Client: The target is an adhesin from Cohnella: MKISDEAKVILTSALAENDCDCLRVISEAYCCGPELSFELNKRQAHDTATTINGIVVVMDAQTTSKAENITITTNDVGELVMEDAGPSCCS

The starting antibody Fv is: VH: QVQLVQSGAEVKKPGASVKVSCKASGYNFETYVHTWVRQAPGQGLEWMGWIIQLFDITNYAQRLQGRVTMTTDTSTSTAYMELRSLRSDDTAVYYCARRALYSFRGSTYGLDPWGQGTLVTVSS VL: DIQMTQSPSSLSASVGDRVTITCRASQSIGNNLNWYQQKPGKAPKLLISAGNILQSGVPSRFSGSGSGTDFTLTISSLQPDDFATYYCQQDDLYRETFGQGTKLEIK

Backbone model:
């Protein structure tokens, strides 16, 4: 997983303003590759955390493998998006 | 505390320009979207456009293209909206409002907070 | 631009009534819909975001439902403080458009 410098600026502000200290990545059921979502959270004692471009990220081992090729970045209107560099499973 | 404070009421003649200021406090100004909305007397809300200072991006309502300019001054945490070539139907209360640049789990935050509004009257 | 159509344009109701206001988008907007309350002479106030997320400080008698094109704001038991005009707003496709408003009058 990667986090762009642009996304880092937004995430750092969002975490501080919401009294949170980590980004939690959650995997969902999917038909055409990983369905990942994100939350602003407070770290729990059982969490496995990694620091990516200065952002503390929490995800389980299952989610870690699914997020390997994901970049959190900004789109052409500055909104946070998740980009997948892996091969597409849908046509 | 998070707030937006706008400049005072203005009276303008047709053909003039107006520039309304919106001073932000209590949050990291550059990581938010600043949106302008106007309301003519007795009418509904009309979206005018927004500016994202962090990425130097603007987006204007199509019917205002060419007449509106939105800018920011980060050193003063202030957003500006300038409307040129004023007409009598530009008489309205002009609001600034804030929106976040992120949505988690597919949700988008709405406009919060709003400035108090600035009455601009365009008359002969 | 996505058109937002509110219904009704105005209504009158009594304290204690259950009130519903509907909003229809001209195309699917997922859950990217917000509700605002505006009292005379005041700026709008965000009530509900993302179709159904109640904002801090908003009374629990307010609720939102719907997704896609059809959305509803409900006031379960109308109070005198709820006299206002209500607006829906979509923020899908990063363009923001408002419904025409619904004026709620208390009998």
């Amino acid at each position: 997983m990667k986090i762009s410098d642009e996304a880092k600026v937004i995430l750092t502000s969002a975490l501080a303003e919401n009294d949170c200290d980590c980004l939690r990545v959650i995997s969902e059921a999917y038909c055409c590759g990983p369905e990942l979502s994100f939350e602003l959270n407070k770290r729990q004692a059982h969490d496995t955390a990694t620091t990516i471009n200065g952002i503390v990220v929490v995800m389980d081992a299952q989610t870690t493998s699914k997020a390997e090729n994901i970049t959190i970045t900004t789109n052409d209107v500055g909104e946070l998006v998740m980009e997948d560099a892996g091969p597409s499973c849908c046509s | 505390q998070v707030q937006l404070v706008q400049s005072g009421a203005e009276v303008k003649k047709p053909g003039a320009s107006v520039k309304v200021s919106c001073k932000a406090s209590g949050y990291n100004f550059e990581t938010y979207v600043h949106t302008w909305v106007r309301q003519a007397p007795g009418q509904g809300l009309e979206w005018m456009g927004w500016i994202i200072q962090l990425f130097d991006i603007t987006n204007y309502a199509q019917r205002l293209q060419g007449r509106v300019t939105m800018t920011t001054d980060t050193s003063t945490s202030t957003a500006y909206m300038e409307l040129r070539s004023l007409r009598s139907d530009d008489t309205a209360v002009y609001y600034c409002a804030r929106r976040a640049l992120y949505s988690f789990r597919g949700s988008t935050y709405g406009l919060d907070p709003w400035g108090q509004g600035t009455l601009v009257t365009v008359s002969s | 631009d996505i058109q937002m159509t509110q219904s009704p344009s105005s209504l009158s109701a009594s304290v204690g009534d259950r009130v519903t206001i509907t909003c229809r988008a001209s195309q699917s907007i997922g859950n990217n819909l917000n509700w605002y309350q505006q009292k005379p002479g005041k700026a709008p106030k965000l009530l509900i975001s993302a179709g159904n997320i109640l904002q801090s400080g908003v009374p629990s008698r307010f609720s939102g439902s719907g997704s896609g094109t059809d959305f509803t704001l409900t006031i379960s038991s109308l109070q005198p403080d709820d006299f206002a005009t209500y607006y829906c707003q979509q923020d899908d496709l990063y363009r923001e458009t408002f419904g025409q408003g619904t004026k709620l009058e208390i009998k």

Consultant: All structures and binding effects here are model predictions, so experiments might show something different.

Client: Numbering each chain sequentially, with H: for heavy, L: for light and no prefix for the target, what does H:L101N + L:Y94W do?

Consultant: It ranks far worse than the start, with no reliable pose. Originally, H:Leu101 rests against Ile10 and Gly78 and pairs backbones with Leu80, while L:Tyr94 covers Val77. Polar asparagine may suit that greasy patch poorly, or tryptophan may be too bulky.

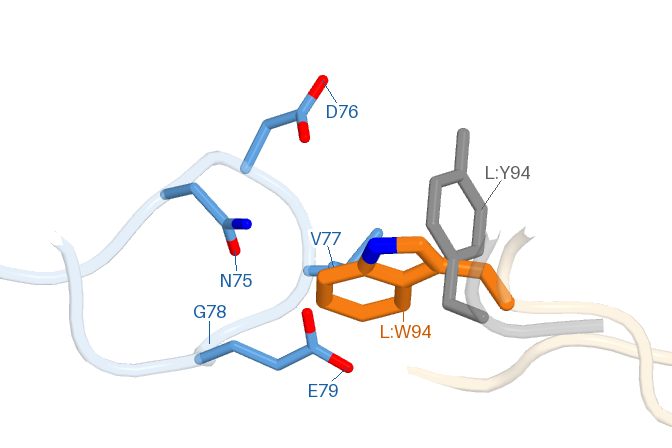
L:Y94W overlaid on the earlier pose near Asp76 and Val77, with the old side chain gray, the new orange and target residues blue. Here and below, any dashes link polar atoms that lie close in one sampled model; the description keeps to bonds found in a majority of the models.

Client: What about H:N28A + H:L54Y + H:F55L?

Consultant: Computed binding goes down sharply, so the start remains the template, our best design so far. H:Asn28's backbone bonds to Glu17, H:Leu54 meets Val9, and H:Phe55 lies against Glu6, Ile10, Thr74 and Gly78. The variant cannot be placed confidently, perhaps because that hydrophobic CDR-H2 pair changes shape.

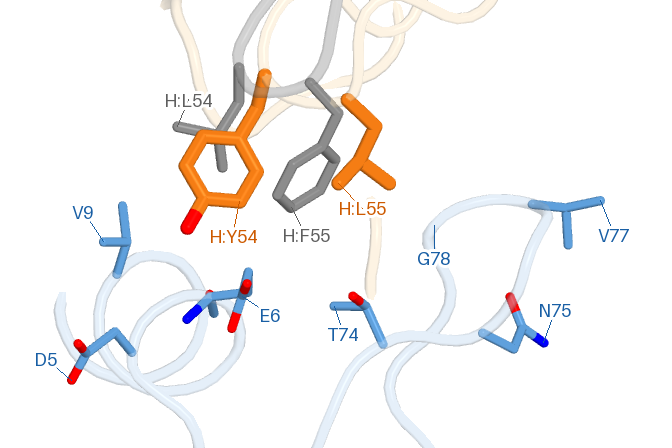
H:L54Y + H:F55L beside Glu6, Val9 and Thr74.

Client: And H:Y27N + H:F55W?

Consultant: It underperforms badly in silico and has no dependable pose. H:Tyr27 only grazes Glu17 but could support its own loop. Tryptophan may also overfill H:Phe55's space beside Ile10.

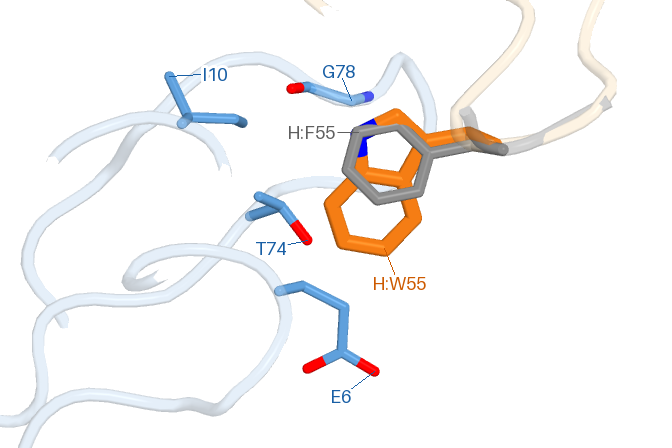
H:F55W overlaid on the template's pose near Glu6 and Ile10.

Client: How does H:Y32K + H:R105P fare?

Consultant: It is predicted to diminish binding greatly, leaving the placement uncertain. In the template, H:Tyr32 hydrogen-bonds to Glu17 and H:Arg105 forms a salt bridge with Glu39. Proline removes that charge and may distort CDR-H3.

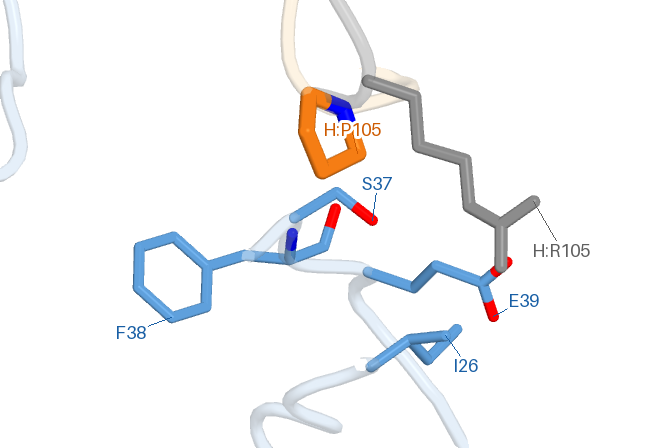
H:R105P overlaid on the template's pose near Phe38 and Glu39.

Client: What comes of H:Q53S + L:Y94E?

Consultant: It ranks about the same, and the template stays. Neither residue at H:53 steadily touches the target. L:Glu94 only brushes Val77, suggesting that the tyrosine's packing there is dispensable.

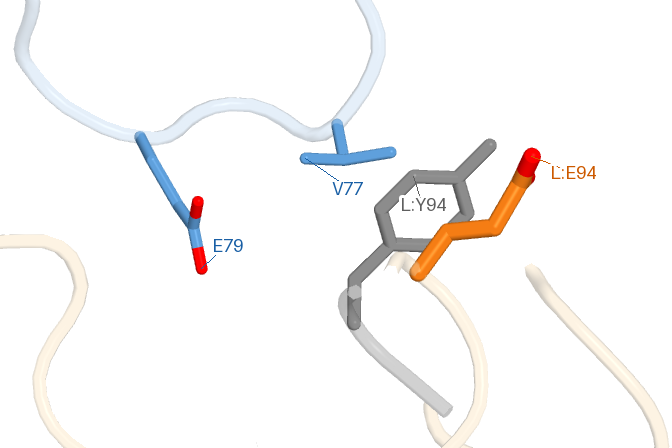
L:Y94E beside Val77 and Glu79.

Client: And H:F104L + H:G106N?

Consultant: This step ranks better and becomes the template. H:Leu104 keeps Phe38 and Leu40 but loses Leu11. Where glycine had no steady contact, H:Asn106 leans on Glu39 and hydrogen-bonds to Leu40's backbone, a natural job for an amide. Elsewhere, H:Arg105 gains Ile26, H:Tyr109 bonds to Glu79 and L:Leu93 reaches Val77, while H:Phe55 loses Thr74. The asparagine plausibly helps, but neither swap is isolated.

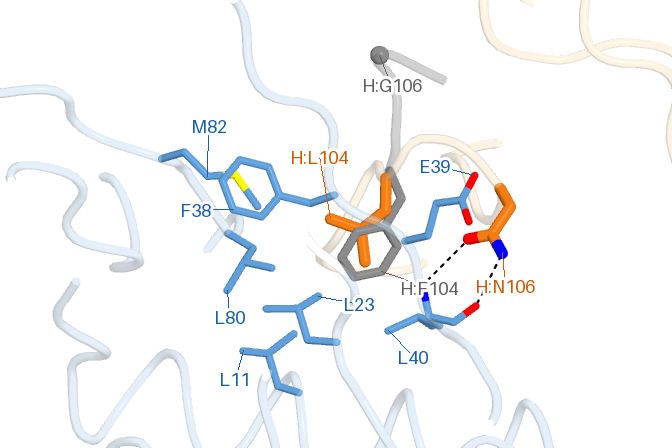
H:F104L + H:G106N beside Phe38, Glu39 and Leu40.

Client: What does H:V33G + H:I57K + H:L104F do?

Consultant: Computed binding goes down. H:Phe104 adds Leu11, Leu23 and Leu80, and H:Lys57 trades packing on Val77 for a bond to Asp76's backbone. However, the hydrogen bonds from H:Tyr102 to Asn18 and from H:Tyr109 to Glu79 disappear. H:Val33 has no steady target contact, so glycine may hurt indirectly by loosening the loops.

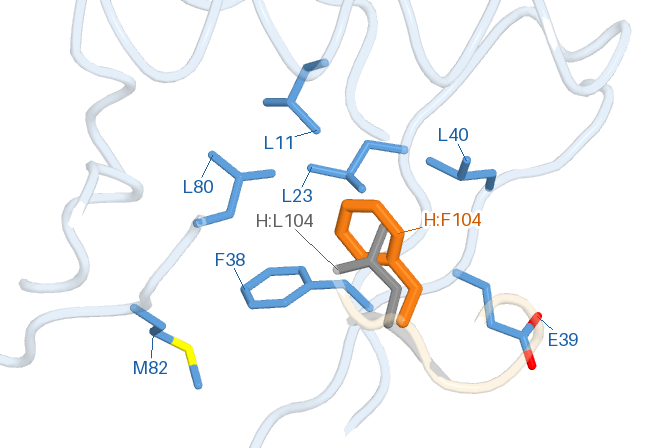
H:L104F among Leu11, Leu23, Phe38 and Leu40.

Client: How about H:Y32H + H:Y102M?

Consultant: That ranks far worse, without a trustworthy pose. H:Tyr32 engages Glu17, while H:Tyr102 sits against Ile10, Ala14 and Leu80 and bonds to Asn18. Methionine offers neither ring nor hydroxyl, and histidine has a shorter reach, so either could contribute.

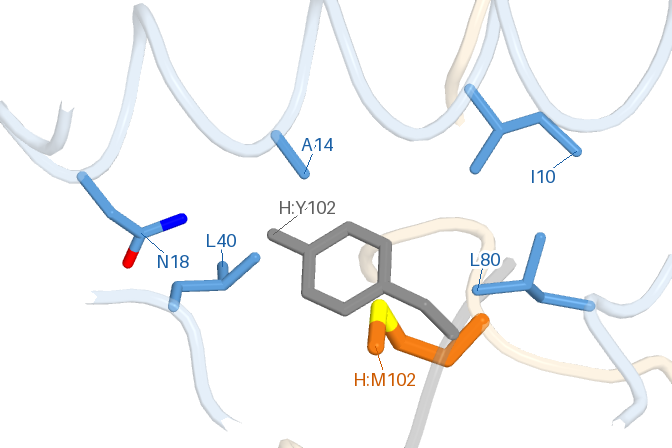
H:Y102M overlaid on the template's pose near Ile10, Ala14 and Asn18.

Client: And H:Y32K + H:I57K?

Consultant: It underperforms the template in silico. H:Lys32 replaces tyrosine's packing and hydrogen bond with a salt bridge to Glu17. H:Lys57 again exchanges Val77 for Asp76's backbone, and H:Arg105 loses Ser37. The new polar contacts may not repay the lost packing. Since a pose survives with H:Lys32, proline looks the likelier disruptor in step four, although the templates differ.

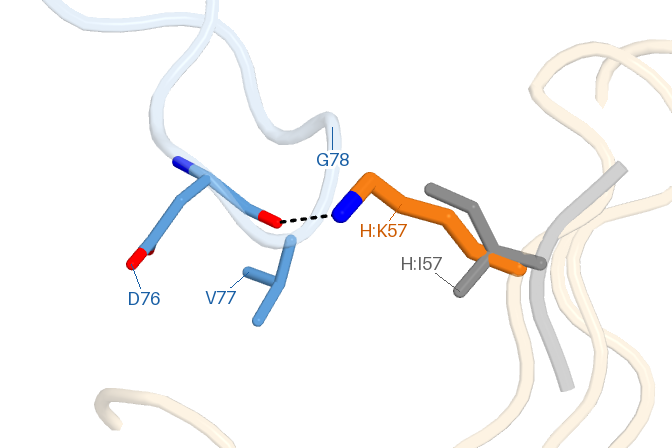
H:I57K beside Asp76 and Val77.

Client: What happens with H:L104P + L:Y94L?

Consultant: Computed binding drops steeply, and no convincing pose emerges. The original side chains contact Phe38 and Leu40, and Val77, respectively. As L:94 tolerates glutamate in step five, I suspect proline bends CDR-H3 away from its hydrophobic patch.

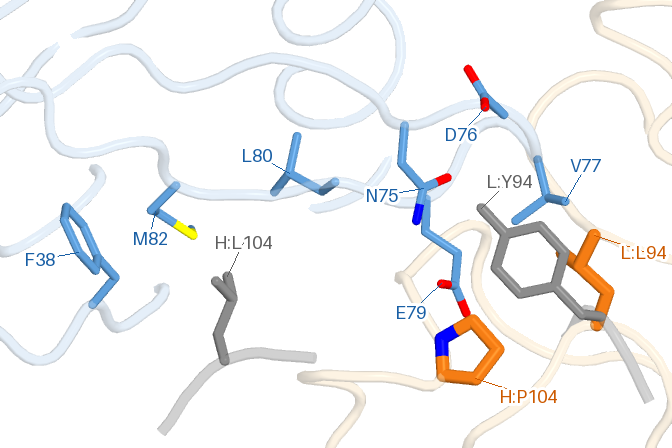
H:L104P + L:Y94L overlaid on the template's pose near Phe38 and Val77.

Client: And with H:Y27M + L:Y94W?

Consultant: It ranks far worse and cannot be positioned reliably. H:Tyr27 merely skims Glu17, and L:Tyr94 lies on Val77. Tryptophan at L:94 and loss of H:Tyr27 have now each accompanied two large setbacks, but never alone, so the cause stays open.

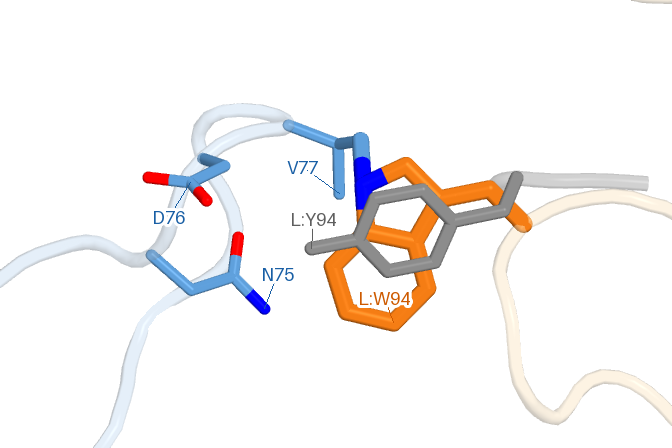
L:Y94W beside Asn75, Asp76 and Val77.

Client: What about H:R99M + L:R95S?

Consultant: The pair is predicted to diminish binding. H:Arg99 forms a salt bridge with Glu79, whereas neutral methionine finds no lasting partner. Neither residue at L:95 steadily contacts the target, making the lost bridge the likelier explanation.

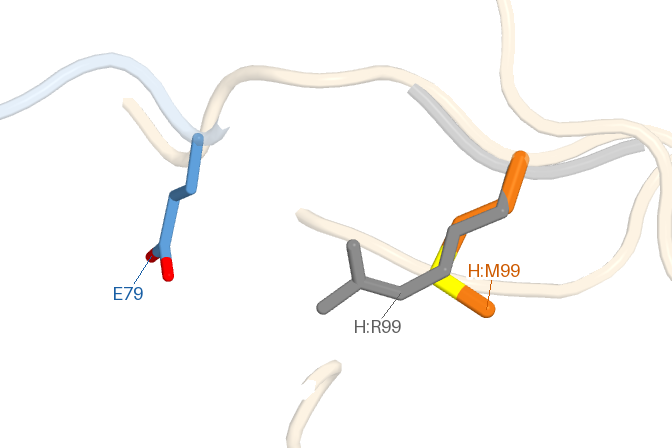
H:R99M beside Glu79.

Client: How does H:I57K + H:L104F + H:S107I do?

Consultant: It outperforms the template in silico and replaces it. H:Lys57 now bonds to Asp76's backbone while keeping Val77, and H:Phe104 again adds Leu11, Leu23 and Leu80. H:Ile107 settles against Asn18 and Leu40, which serine scarcely reached. Step seven shares two of these swaps, so the difference lies in adding H:Ile107, keeping H:Val33, or both.

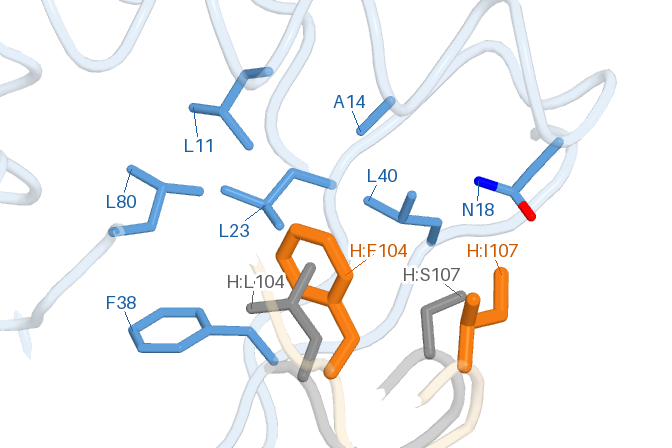
H:L104F + H:S107I near Leu11, Asn18, Phe38 and Leu40.

Client: And H:N28W + H:Y109S?

Consultant: Computed binding goes up, and both swaps join the template. H:Asn28 hardly touched Ser13, whereas tryptophan spreads over Thr12 and Ser13 on the helix. H:Ser109 gives up the tyrosine's hydrogen bond, by now to Asn18, while H:Tyr32 gains packing on Glu17 and H:Phe104 reaches Met82. The added packing may outweigh the lost bond.

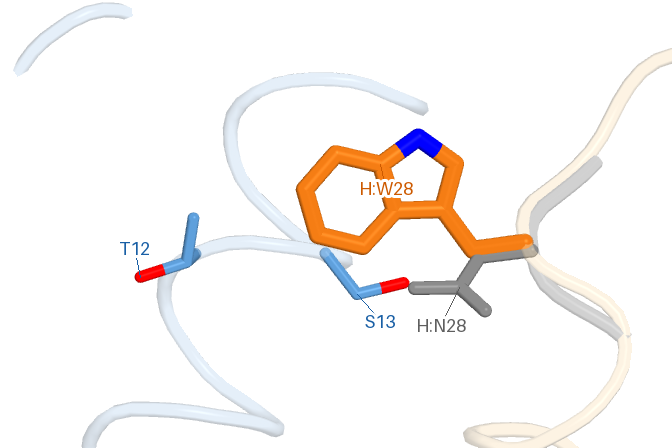
H:N28W beside Thr12 and Ser13.

Client: What does H:Y27A + H:I107V + L:L93F do?

Consultant: It ranks worse. All three positions keep their partners: H:27 grazes Glu17, H:107 meets Asn18 and Leu40, and L:93 meets Val77 and Glu79. H:Trp28 even gains Ala16, and H:Arg105 gains Ile26, so the contacts don't explain the decline.

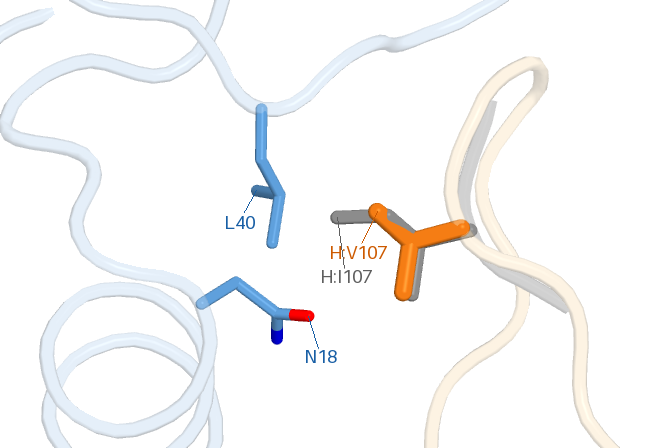
H:I107V beside Asn18 and Leu40.

Client: Which design is best overall?

Consultant: The one from step fourteen, which ranks far better than the start and has a confidently predicted interface. It carries H:N28W + H:I57K + H:G106N + H:S107I + H:Y109S: VH: QVQLVQSGAEVKKPGASVKVSCKASGYWFETYVHTWVRQAPGQGLEWMGWIIQLFDKTNYAQRLQGRVTMTTDTSTSTAYMELRSLRSDDTAVYYCARRALYSFRNITSGLDPWGQGTLVTVSS VL: DIQMTQSPSSLSASVGDRVTITCRASQSIGNNLNWYQQKPGKAPKLLISAGNILQSGVPSRFSGSGSGTDFTLTISSLQPDDFATYYCQQDDLYRETFGQGTKLEIK

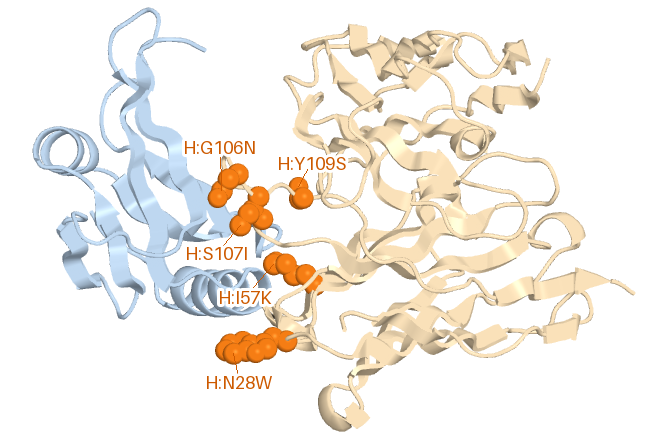
The final complex, with the target pale blue, the binder pale orange and side chains that differ from the start as orange spheres.

Client: So what does this target want from a binder?

Consultant: The predictions favor a hydrophobic CDR-H3 core: H:Leu101 and H:Tyr102 against Ile10 and Leu80, phenylalanine or leucine at H:104 against Phe38 and Leu40, and H:Ile107 alongside. H:Trp28, H:Tyr32, H:Leu54 and H:Phe55 cover the helix with rings and nonpolar surface.

Around that core, they favor arginines facing glutamates, with H:Arg98 at Glu17, H:Arg99 at Glu79 and H:Arg105 at Glu28. H:Asn106 and H:Lys57 supply hydrogen bonds to the target's backbone.

They disfavor variants with proline in CDR-H3, glycine at H:33 or tryptophan at L:94, and those replacing H:Tyr27, H:Tyr32, H:Phe55, H:Arg99, H:Leu101 or H:Tyr102. Because every step combines swaps, each single-position preference remains an inference.